Stepwise heavy and light chain mutations on an antibody Fv against a bacterial PCD-like protein

The difficulty with this site is that it is greasy and charged at once. The target is a putative pterin-4-alpha-carbinolamine dehydratase from Bacteria. One part of the surface is a helix offering M55, G56, M58, A59 and F60, with polar Q62 and basic K63 at its edge. Next to it runs a strand with R47, K48, F49 and Q50, leading into F51, acidic E52 and N53. The chain end adds I110, S111, acidic D112 and Q113, and W81 stands off to one side. A binder has to cover the oily parts without stranding the charges and exposed backbone around them.

The structures and the effects described here are all computed, likely but never checked by experiment.

Target sequence: MNTTDLVTKSCTPCQGGIPPMACEIAETYLGNVPGWELQDNATKLKRKFQFENFMGAMAFAQKVGILCETEGHHPDICFGWGYCKIVFQTHKINGLHENDFIMAAKVNEISDQ

The starting binder is an antibody Fv. Residues are numbered sequentially along each chain, not by an antibody scheme.

Starting design, heavy and light chains: VH: QVQLVQSGAEVKKPGSSVKVSCKASGGSLSFNDVSWVRQAPGQGLEWMGWIFTFYGITNYAQKFQGRVIITADESSNTAYMELNSLKSEDTAVYYCAKARNAVVEVDGKTVNQLRYIWGQGTMVTVSS VL: DIVLTQTPLSLPVSLGDQASISCRSSQSLLNDDGINLLHWYLQKPGQSPKLLIYKASDRISGVPDRFSGSGSGTDFTLKISRVEAEDLGVYFCSQTYNFDSRTFGAGTKLELK

The first step paired two mutations in the third heavy CDR loop (H3), N101T and Y116F. Scored N101T with Y116F. Verdict: a predicted gain, so both entered the baseline. Heavy N101 had packed on target F49 and Q50, with hydrogen bonds to Q50 and D112. T101 kept the F49 packing and the bond to the Q50 backbone. Heavy Y116 had both packed on and hydrogen-bonded to target E52, and F116 kept only the packing. Contacts were lost on balance, so they don't really explain the gain; perhaps the smaller, less polar side chains left fewer polar groups to satisfy.

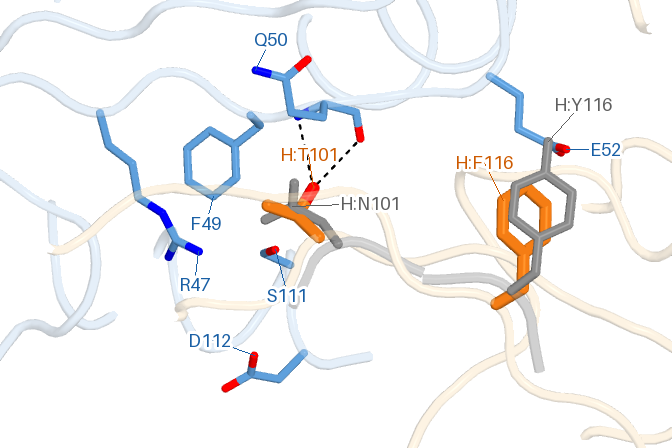
Close-up of heavy N101T and Y116F, old side chains gray, new ones orange, and target residues R47, F49, Q50, E52, S111 and D112 blue. These views use one predicted model apiece and draw its polar contacts as dashes; the text counts only contacts that most of the models share.

The next step combined heavy A99S, in H3, with light N31F, in the first light CDR loop (L1). Predicted affinity for the A99S plus N31F variant went up, and both mutations were kept. Heavy A99 had only packed on target E52; S99 still did, and added a hydrogen bond to it. Light N31 had no steady partner, whereas light F31 packed on target W81. A hydroxyl beside an acid and an aromatic ring beside tryptophan are both sensible pairings, though the step can't say which mattered more.

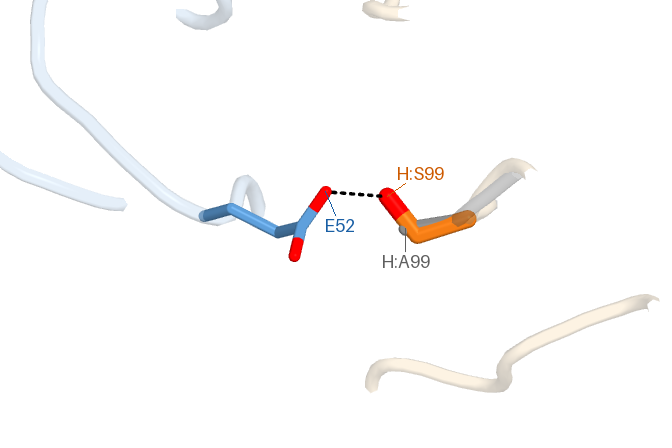
Close-up of heavy A99S with target residue E52 drawn.

Then came a single H3 mutation, heavy R100H. Against the baseline, R100H likely won on binding, and it was carried forward. That is surprising on charge alone, since R100 had formed a salt bridge with target D112 and H100 touched nothing steadily. The modelled gains lay elsewhere: backbone-to-backbone hydrogen bonds from heavy G27 to D112 and from heavy S28 to S111, plus light F99 packing on target M55. Those new contacts may have more than repaid the lost salt bridge.

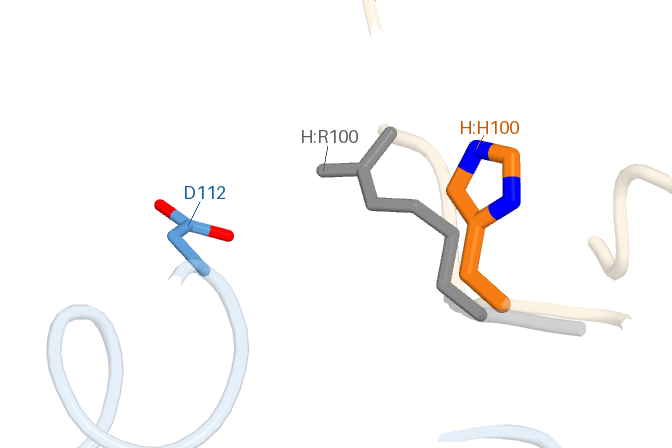
Close-up of heavy R100H with target residue D112 drawn.

Two larger aromatics followed: heavy F54W, in the second heavy CDR loop (H2), and heavy L114Y, in H3. Scored F54W with L114Y. Verdict: a large predicted loss, and the baseline stood. Heavy F54 had packed on target A59, Q62 and K63, and heavy L114 on Q50, F51 and E52. For the double mutant the model couldn't settle on a trustworthy arrangement, so there are no new contacts to read. Added bulk at two packed positions may have been too much, but the pair can't be separated.

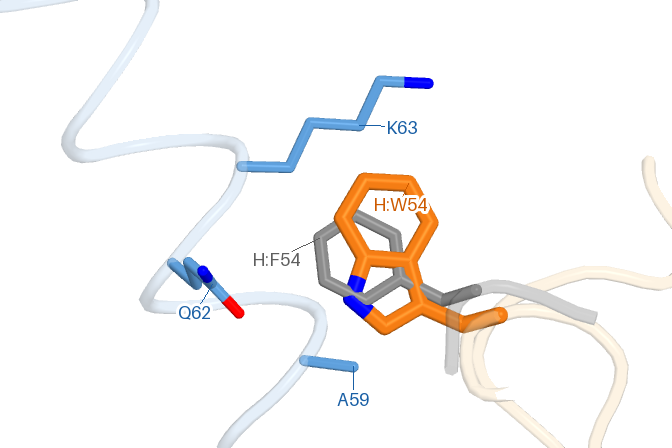
Close-up of heavy F54W with target residues A59, Q62 and K63 drawn.

The next step joined heavy Y55L, in H2, to light L37F, in L1. Predicted affinity for the Y55L plus L37F variant went down sharply, and neither was kept. Heavy Y55 had packed on target M55, M58 and A59 and hydrogen-bonded to Q62; L55 held only the M55 packing. Light F37 still packed on W81, as L37 had. The backbone bonds from heavy G27 and S28 disappeared as well. Leucine has neither a ring nor a hydroxyl, which probably contributed to the loss.

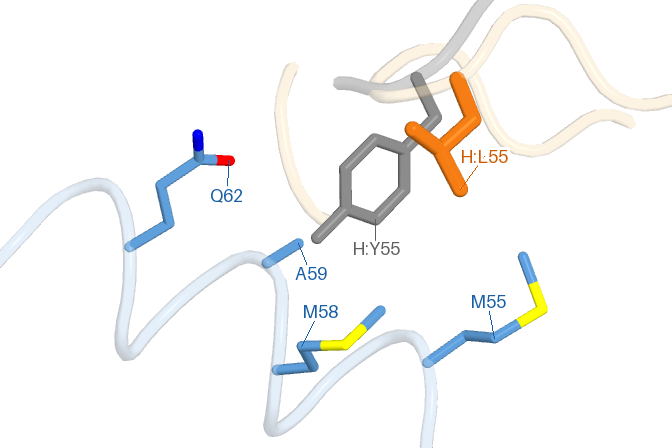
Close-up of heavy Y55L with target residues M55, M58, A59 and Q62 drawn.

Three mutations were then tried together: heavy D33E in the first heavy CDR loop (H1), heavy F116L in H3, and light F99D in the third light CDR loop (L3). Against the baseline, the triple mutant likely lost on binding, so it was dropped. Heavy D33 already sat near target E52, acid against acid. E33 stayed there, packing on E52 and gaining a hydrogen bond to N53. Heavy L116 nearly lost the E52 contact that F116 had made. Light D99 traded packing on M55 for a bond to N53 and contact with W81. The G27 and S28 backbone bonds went too. Adding another acid near E52 while removing two aromatic rings looks unfavorable, though no one mutation can be blamed.

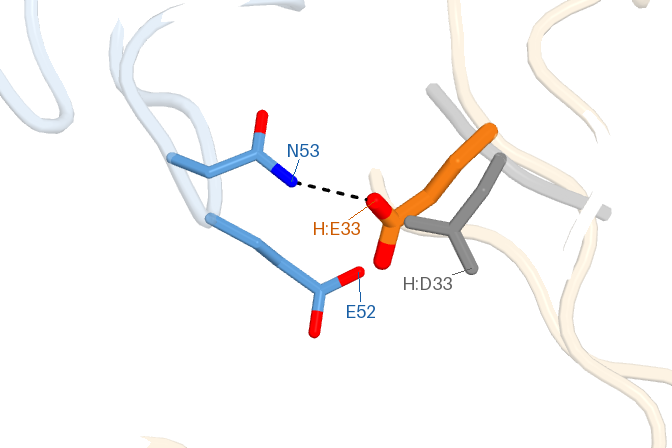
Close-up of heavy D33E with target residues E52 and N53 drawn.

A lone H1 mutation came next, heavy S28T. Scored S28T. Verdict: a predicted loss, and serine stayed. Heavy S28 had made a backbone-to-backbone bond with target S111, while its side chain packed on Q113 and bonded to that residue's backbone. T28 kept only faint contact with I110, S111 and D112, although heavy F31 picked up packing on F51. Threonine carries the same hydroxyl plus a methyl group, so this tight spot may simply lack room for it.

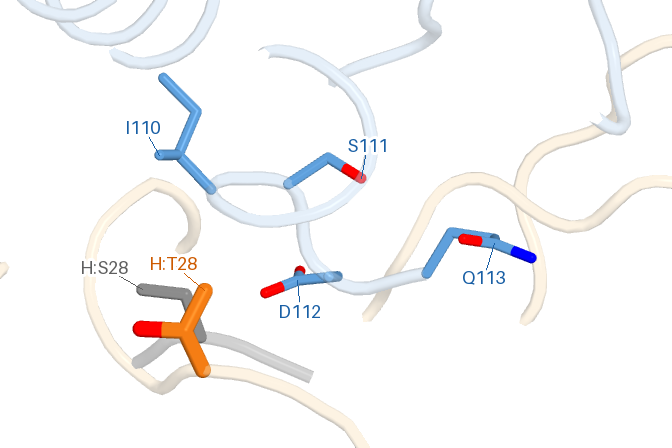
Close-up of heavy S28T with target residues I110, S111, D112 and Q113 drawn.

Position 28 was revisited with heavy S28D, alongside heavy Y55W in H2. Predicted affinity for the S28D plus Y55W variant fell a long way, and the baseline was unchanged. D28 formed a salt bridge with target K63 but gave up the contacts S28 had made with S111 and Q113. W55 still packed on M55, M58 and A59 and bonded to the M55 backbone, yet lost the bond to Q62. The new salt bridge evidently didn't cover the predicted cost, perhaps because of the polar contacts given up.

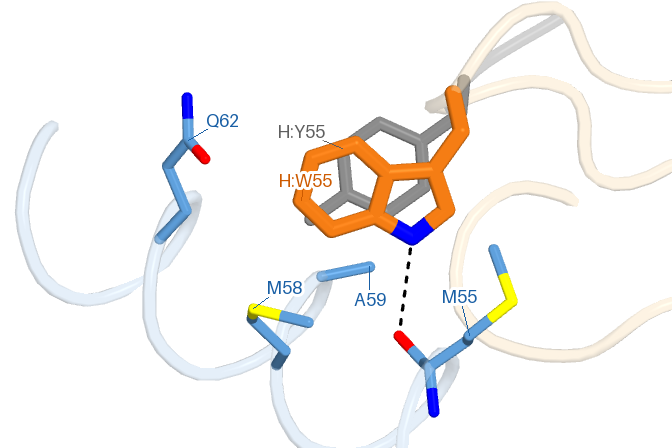
Close-up of heavy Y55W with target residues M55, M58, A59 and Q62 drawn.

The following step took heavy S99V, in H3, with light F99S, in L3. Against the baseline, this pair likely lost on binding by a wide margin, and it was not adopted. Heavy V99 still packed on target E52 but could no longer hydrogen-bond to it. Light S99 only grazed N53, where light F99 had packed on M55. The G27 and S28 backbone bonds were lost, as was heavy T101's packing on F49. New contacts from heavy F31, N32 and N112 didn't compensate. An oily side chain against an acid, and a small polar one in place of a ring, both look like poor trades.

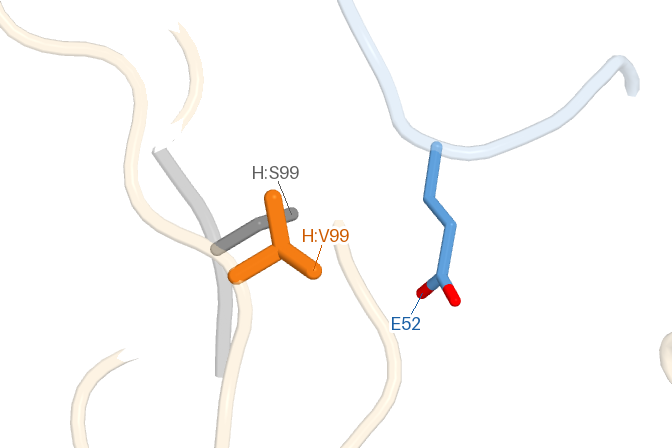
Close-up of heavy S99V with target residue E52 drawn.

Next were heavy Y55I, in H2, and heavy L114F, in H3. Scored Y55I with L114F. Verdict: a large predicted loss, with the baseline retained. Heavy Y55 had its packing on M55, M58 and A59 and its bond to Q62 at stake, and heavy L114 its packing on Q50, F51 and E52. Again the model found no arrangement it could stand behind, so the new contacts can't be read. Isoleucine can't offer tyrosine's ring or hydroxyl, which may be part of the story.

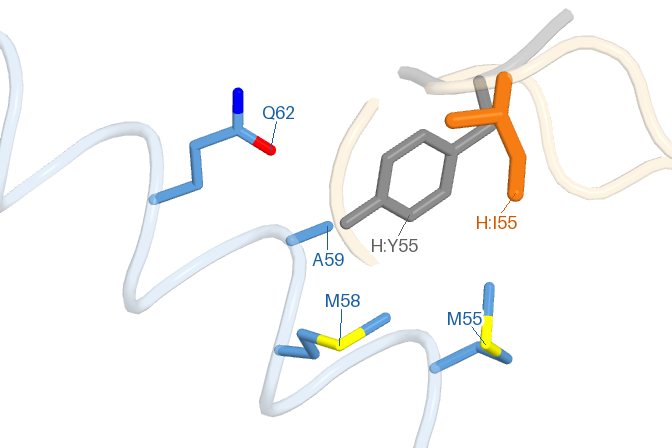
Close-up of heavy Y55I with target residues M55, M58, A59 and Q62 drawn.

A single H1 mutation, heavy F31Q, was tried after that. Predicted affinity for the F31Q variant went down, and phenylalanine was kept. Heavy F31 had packed on target A59, F60, K63 and I110. Q31 packed on F60, I110 and S111 and bonded to the I110 backbone, but lost A59 and K63. The S28 backbone bond to S111 also vanished, and light F99 moved from M55 to E52. A polar side chain is probably a weaker match for this largely oily patch, even with a hydrogen bond gained.

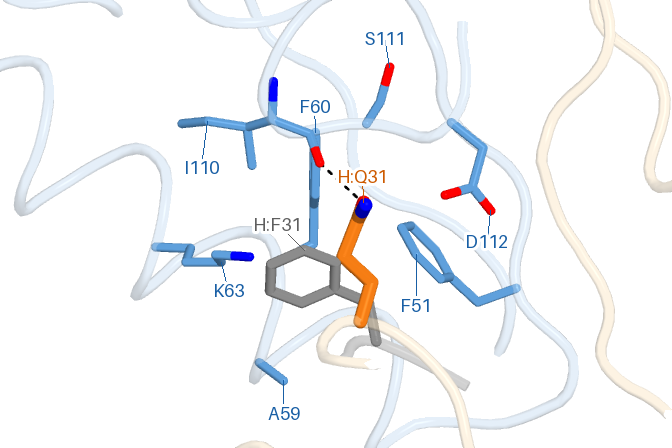
Close-up of heavy F31Q with target residues F51, A59, F60, K63, I110, S111 and D112 drawn.

Another triple followed: heavy V34A in H1, heavy F52L in H2 and heavy Q113E in H3. Against the baseline, the triple mutant likely won on binding, and all three were carried forward. Position 34 had no steady target contact before or after, and position 113 only brushed Q50 both times. Heavy F52 had packed on target M55, G56 and A59; L52 kept M55 and G56. Elsewhere, heavy N32 gained packing on F51 and the N112 backbone bonded to Q50, while light F99 let go of M55. Leucine's smaller side chain may have let neighbors settle better, but the credit can't be divided.

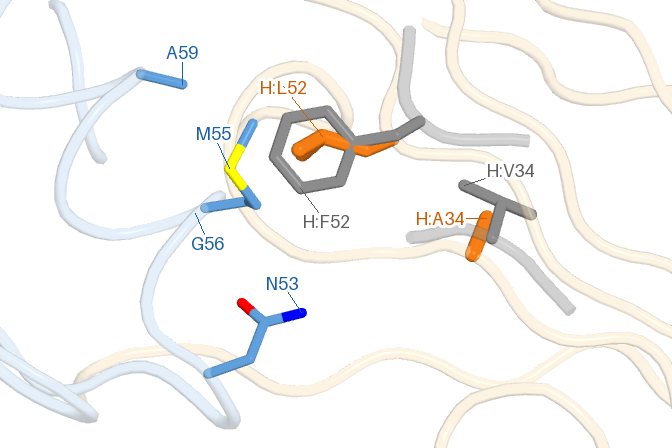
Close-up of heavy F52L and V34A with target residues N53, M55, G56 and A59 drawn.

Position 54 in H2 came up again, this time alone, as heavy F54V. Scored F54V. Verdict: a predicted loss, so F54 remained. The phenylalanine had packed on target A59, Q62 and K63, and V54 barely reached A59. Nearby packing thinned too: heavy L52 lost G56, Y55 lost M58 and N112 lost K48. Valine is probably too small to fill the space.

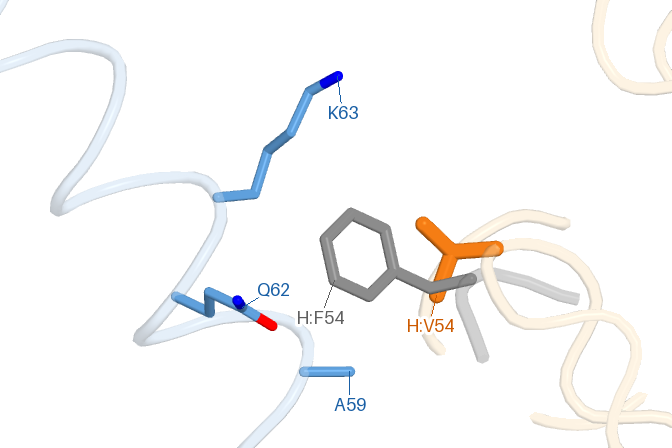
Close-up of heavy F54V with target residues A59, Q62 and K63 drawn.

Two H1 mutations were then paired, heavy G27N and heavy N32E. Predicted affinity for the G27N plus N32E variant dropped heavily, and the baseline held. Heavy G27 had made its backbone bond with target D112, and N32 had packed on F51. Neither replacement made a steady contact, and the whole binder shifted on the target, costing the S28 backbone bond and F31's packing on A59 and F60. An extra acid near E52 may have helped push it away, though G27N could equally be responsible.

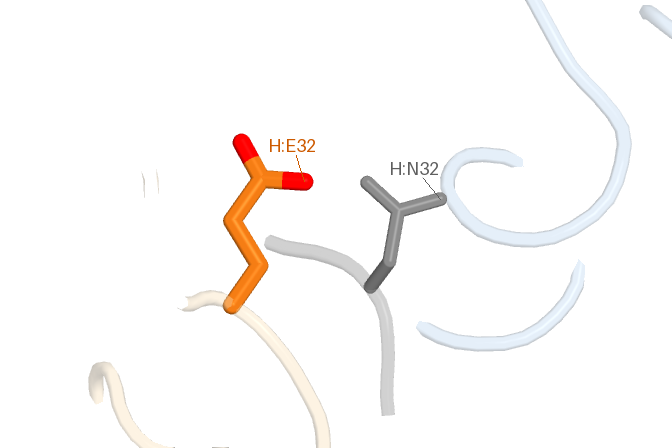
Close-up of heavy N32E, with the old binder laid onto the new pose and no target residue close enough to be drawn.

One further triple combined heavy G26H and F31S, both in H1, with light Y54M in the framework. Against the baseline, it likely lost on binding and was set aside. Heavy F31's packing on A59, F60, K63 and I110 shrank to faint touches from S31. Heavy G26 and light Y54 had made only marginal contacts, with D112 and E52, and their replacements made none that lasted. Heavy S28 switched to K63 and I110, heavy V2 reached D112, and the G27 backbone bond was lost. Losing the large ring at position 31 is the likeliest contributor, but the step doesn't isolate it.

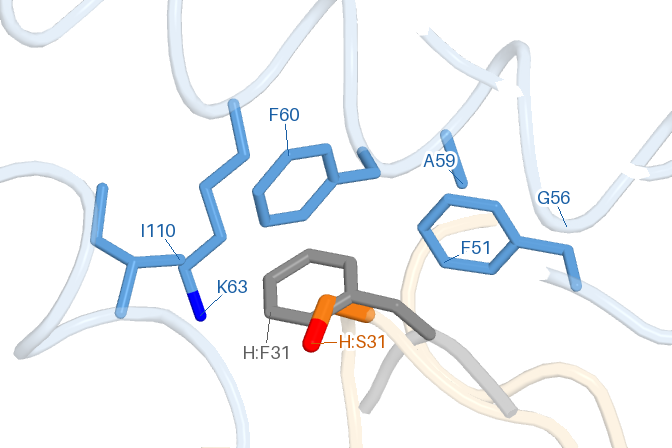
Close-up of heavy F31S with target residues F51, G56, A59, F60, K63 and I110 drawn.

The best design overall was therefore the baseline set by V34A, F52L and Q113E on top of N101T, Y116F, A99S, light N31F and R100H. Its predicted binding was far better than the starting design's.

Final design, heavy and light chains: VH: QVQLVQSGAEVKKPGSSVKVSCKASGGSLSFNDASWVRQAPGQGLEWMGWILTFYGITNYAQKFQGRVIITADESSNTAYMELNSLKSEDTAVYYCAKSHTAVVEVDGKTVNELRFIWGQGTMVTVSS VL: DIVLTQTPLSLPVSLGDQASISCRSSQSLLFDDGINLLHWYLQKPGQSPKLLIYKASDRISGVPDRFSGSGSGTDFTLKISRVEAEDLGVYFCSQTYNFDSRTFGAGTKLELK

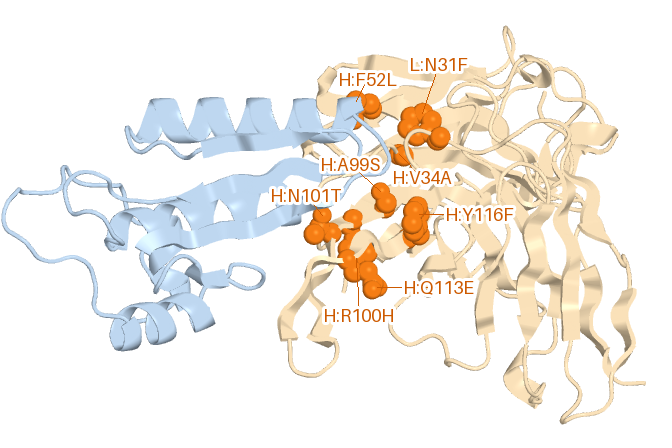
The whole final complex, target pale blue and binder pale orange, with the side chains that differ from the start shown as orange spheres.

As for what this target wants, the predictions favor large aromatics on the helix. Heavy F31 and F54 each lost ground when replaced alone, by glutamine and valine respectively. Heavy Y55 looks valuable for combining a ring with a bond to Q62: leucine, tryptophan and isoleucine all fared much worse, though always alongside another mutation. Heavy 52 seems to accept leucine.

Near E52, they favor a small hydroxyl at heavy 99 and a ring at heavy 116, and they advise against adding acids at heavy 33 or 32; all of that rests on combined mutations. Heavy L114 is best left alone, since both aromatic swaps there coincided with unreadable models. By the chain end, keep heavy S28 small, protect the G27 and S28 backbone bonds, and don't assume a salt bridge to D112 is needed, because R100H did better without one. On the light chain, aromatic or oily side chains at 31 and 37 suit W81, and a ring at 99 looks safer than aspartate or serine, again without a test in isolation.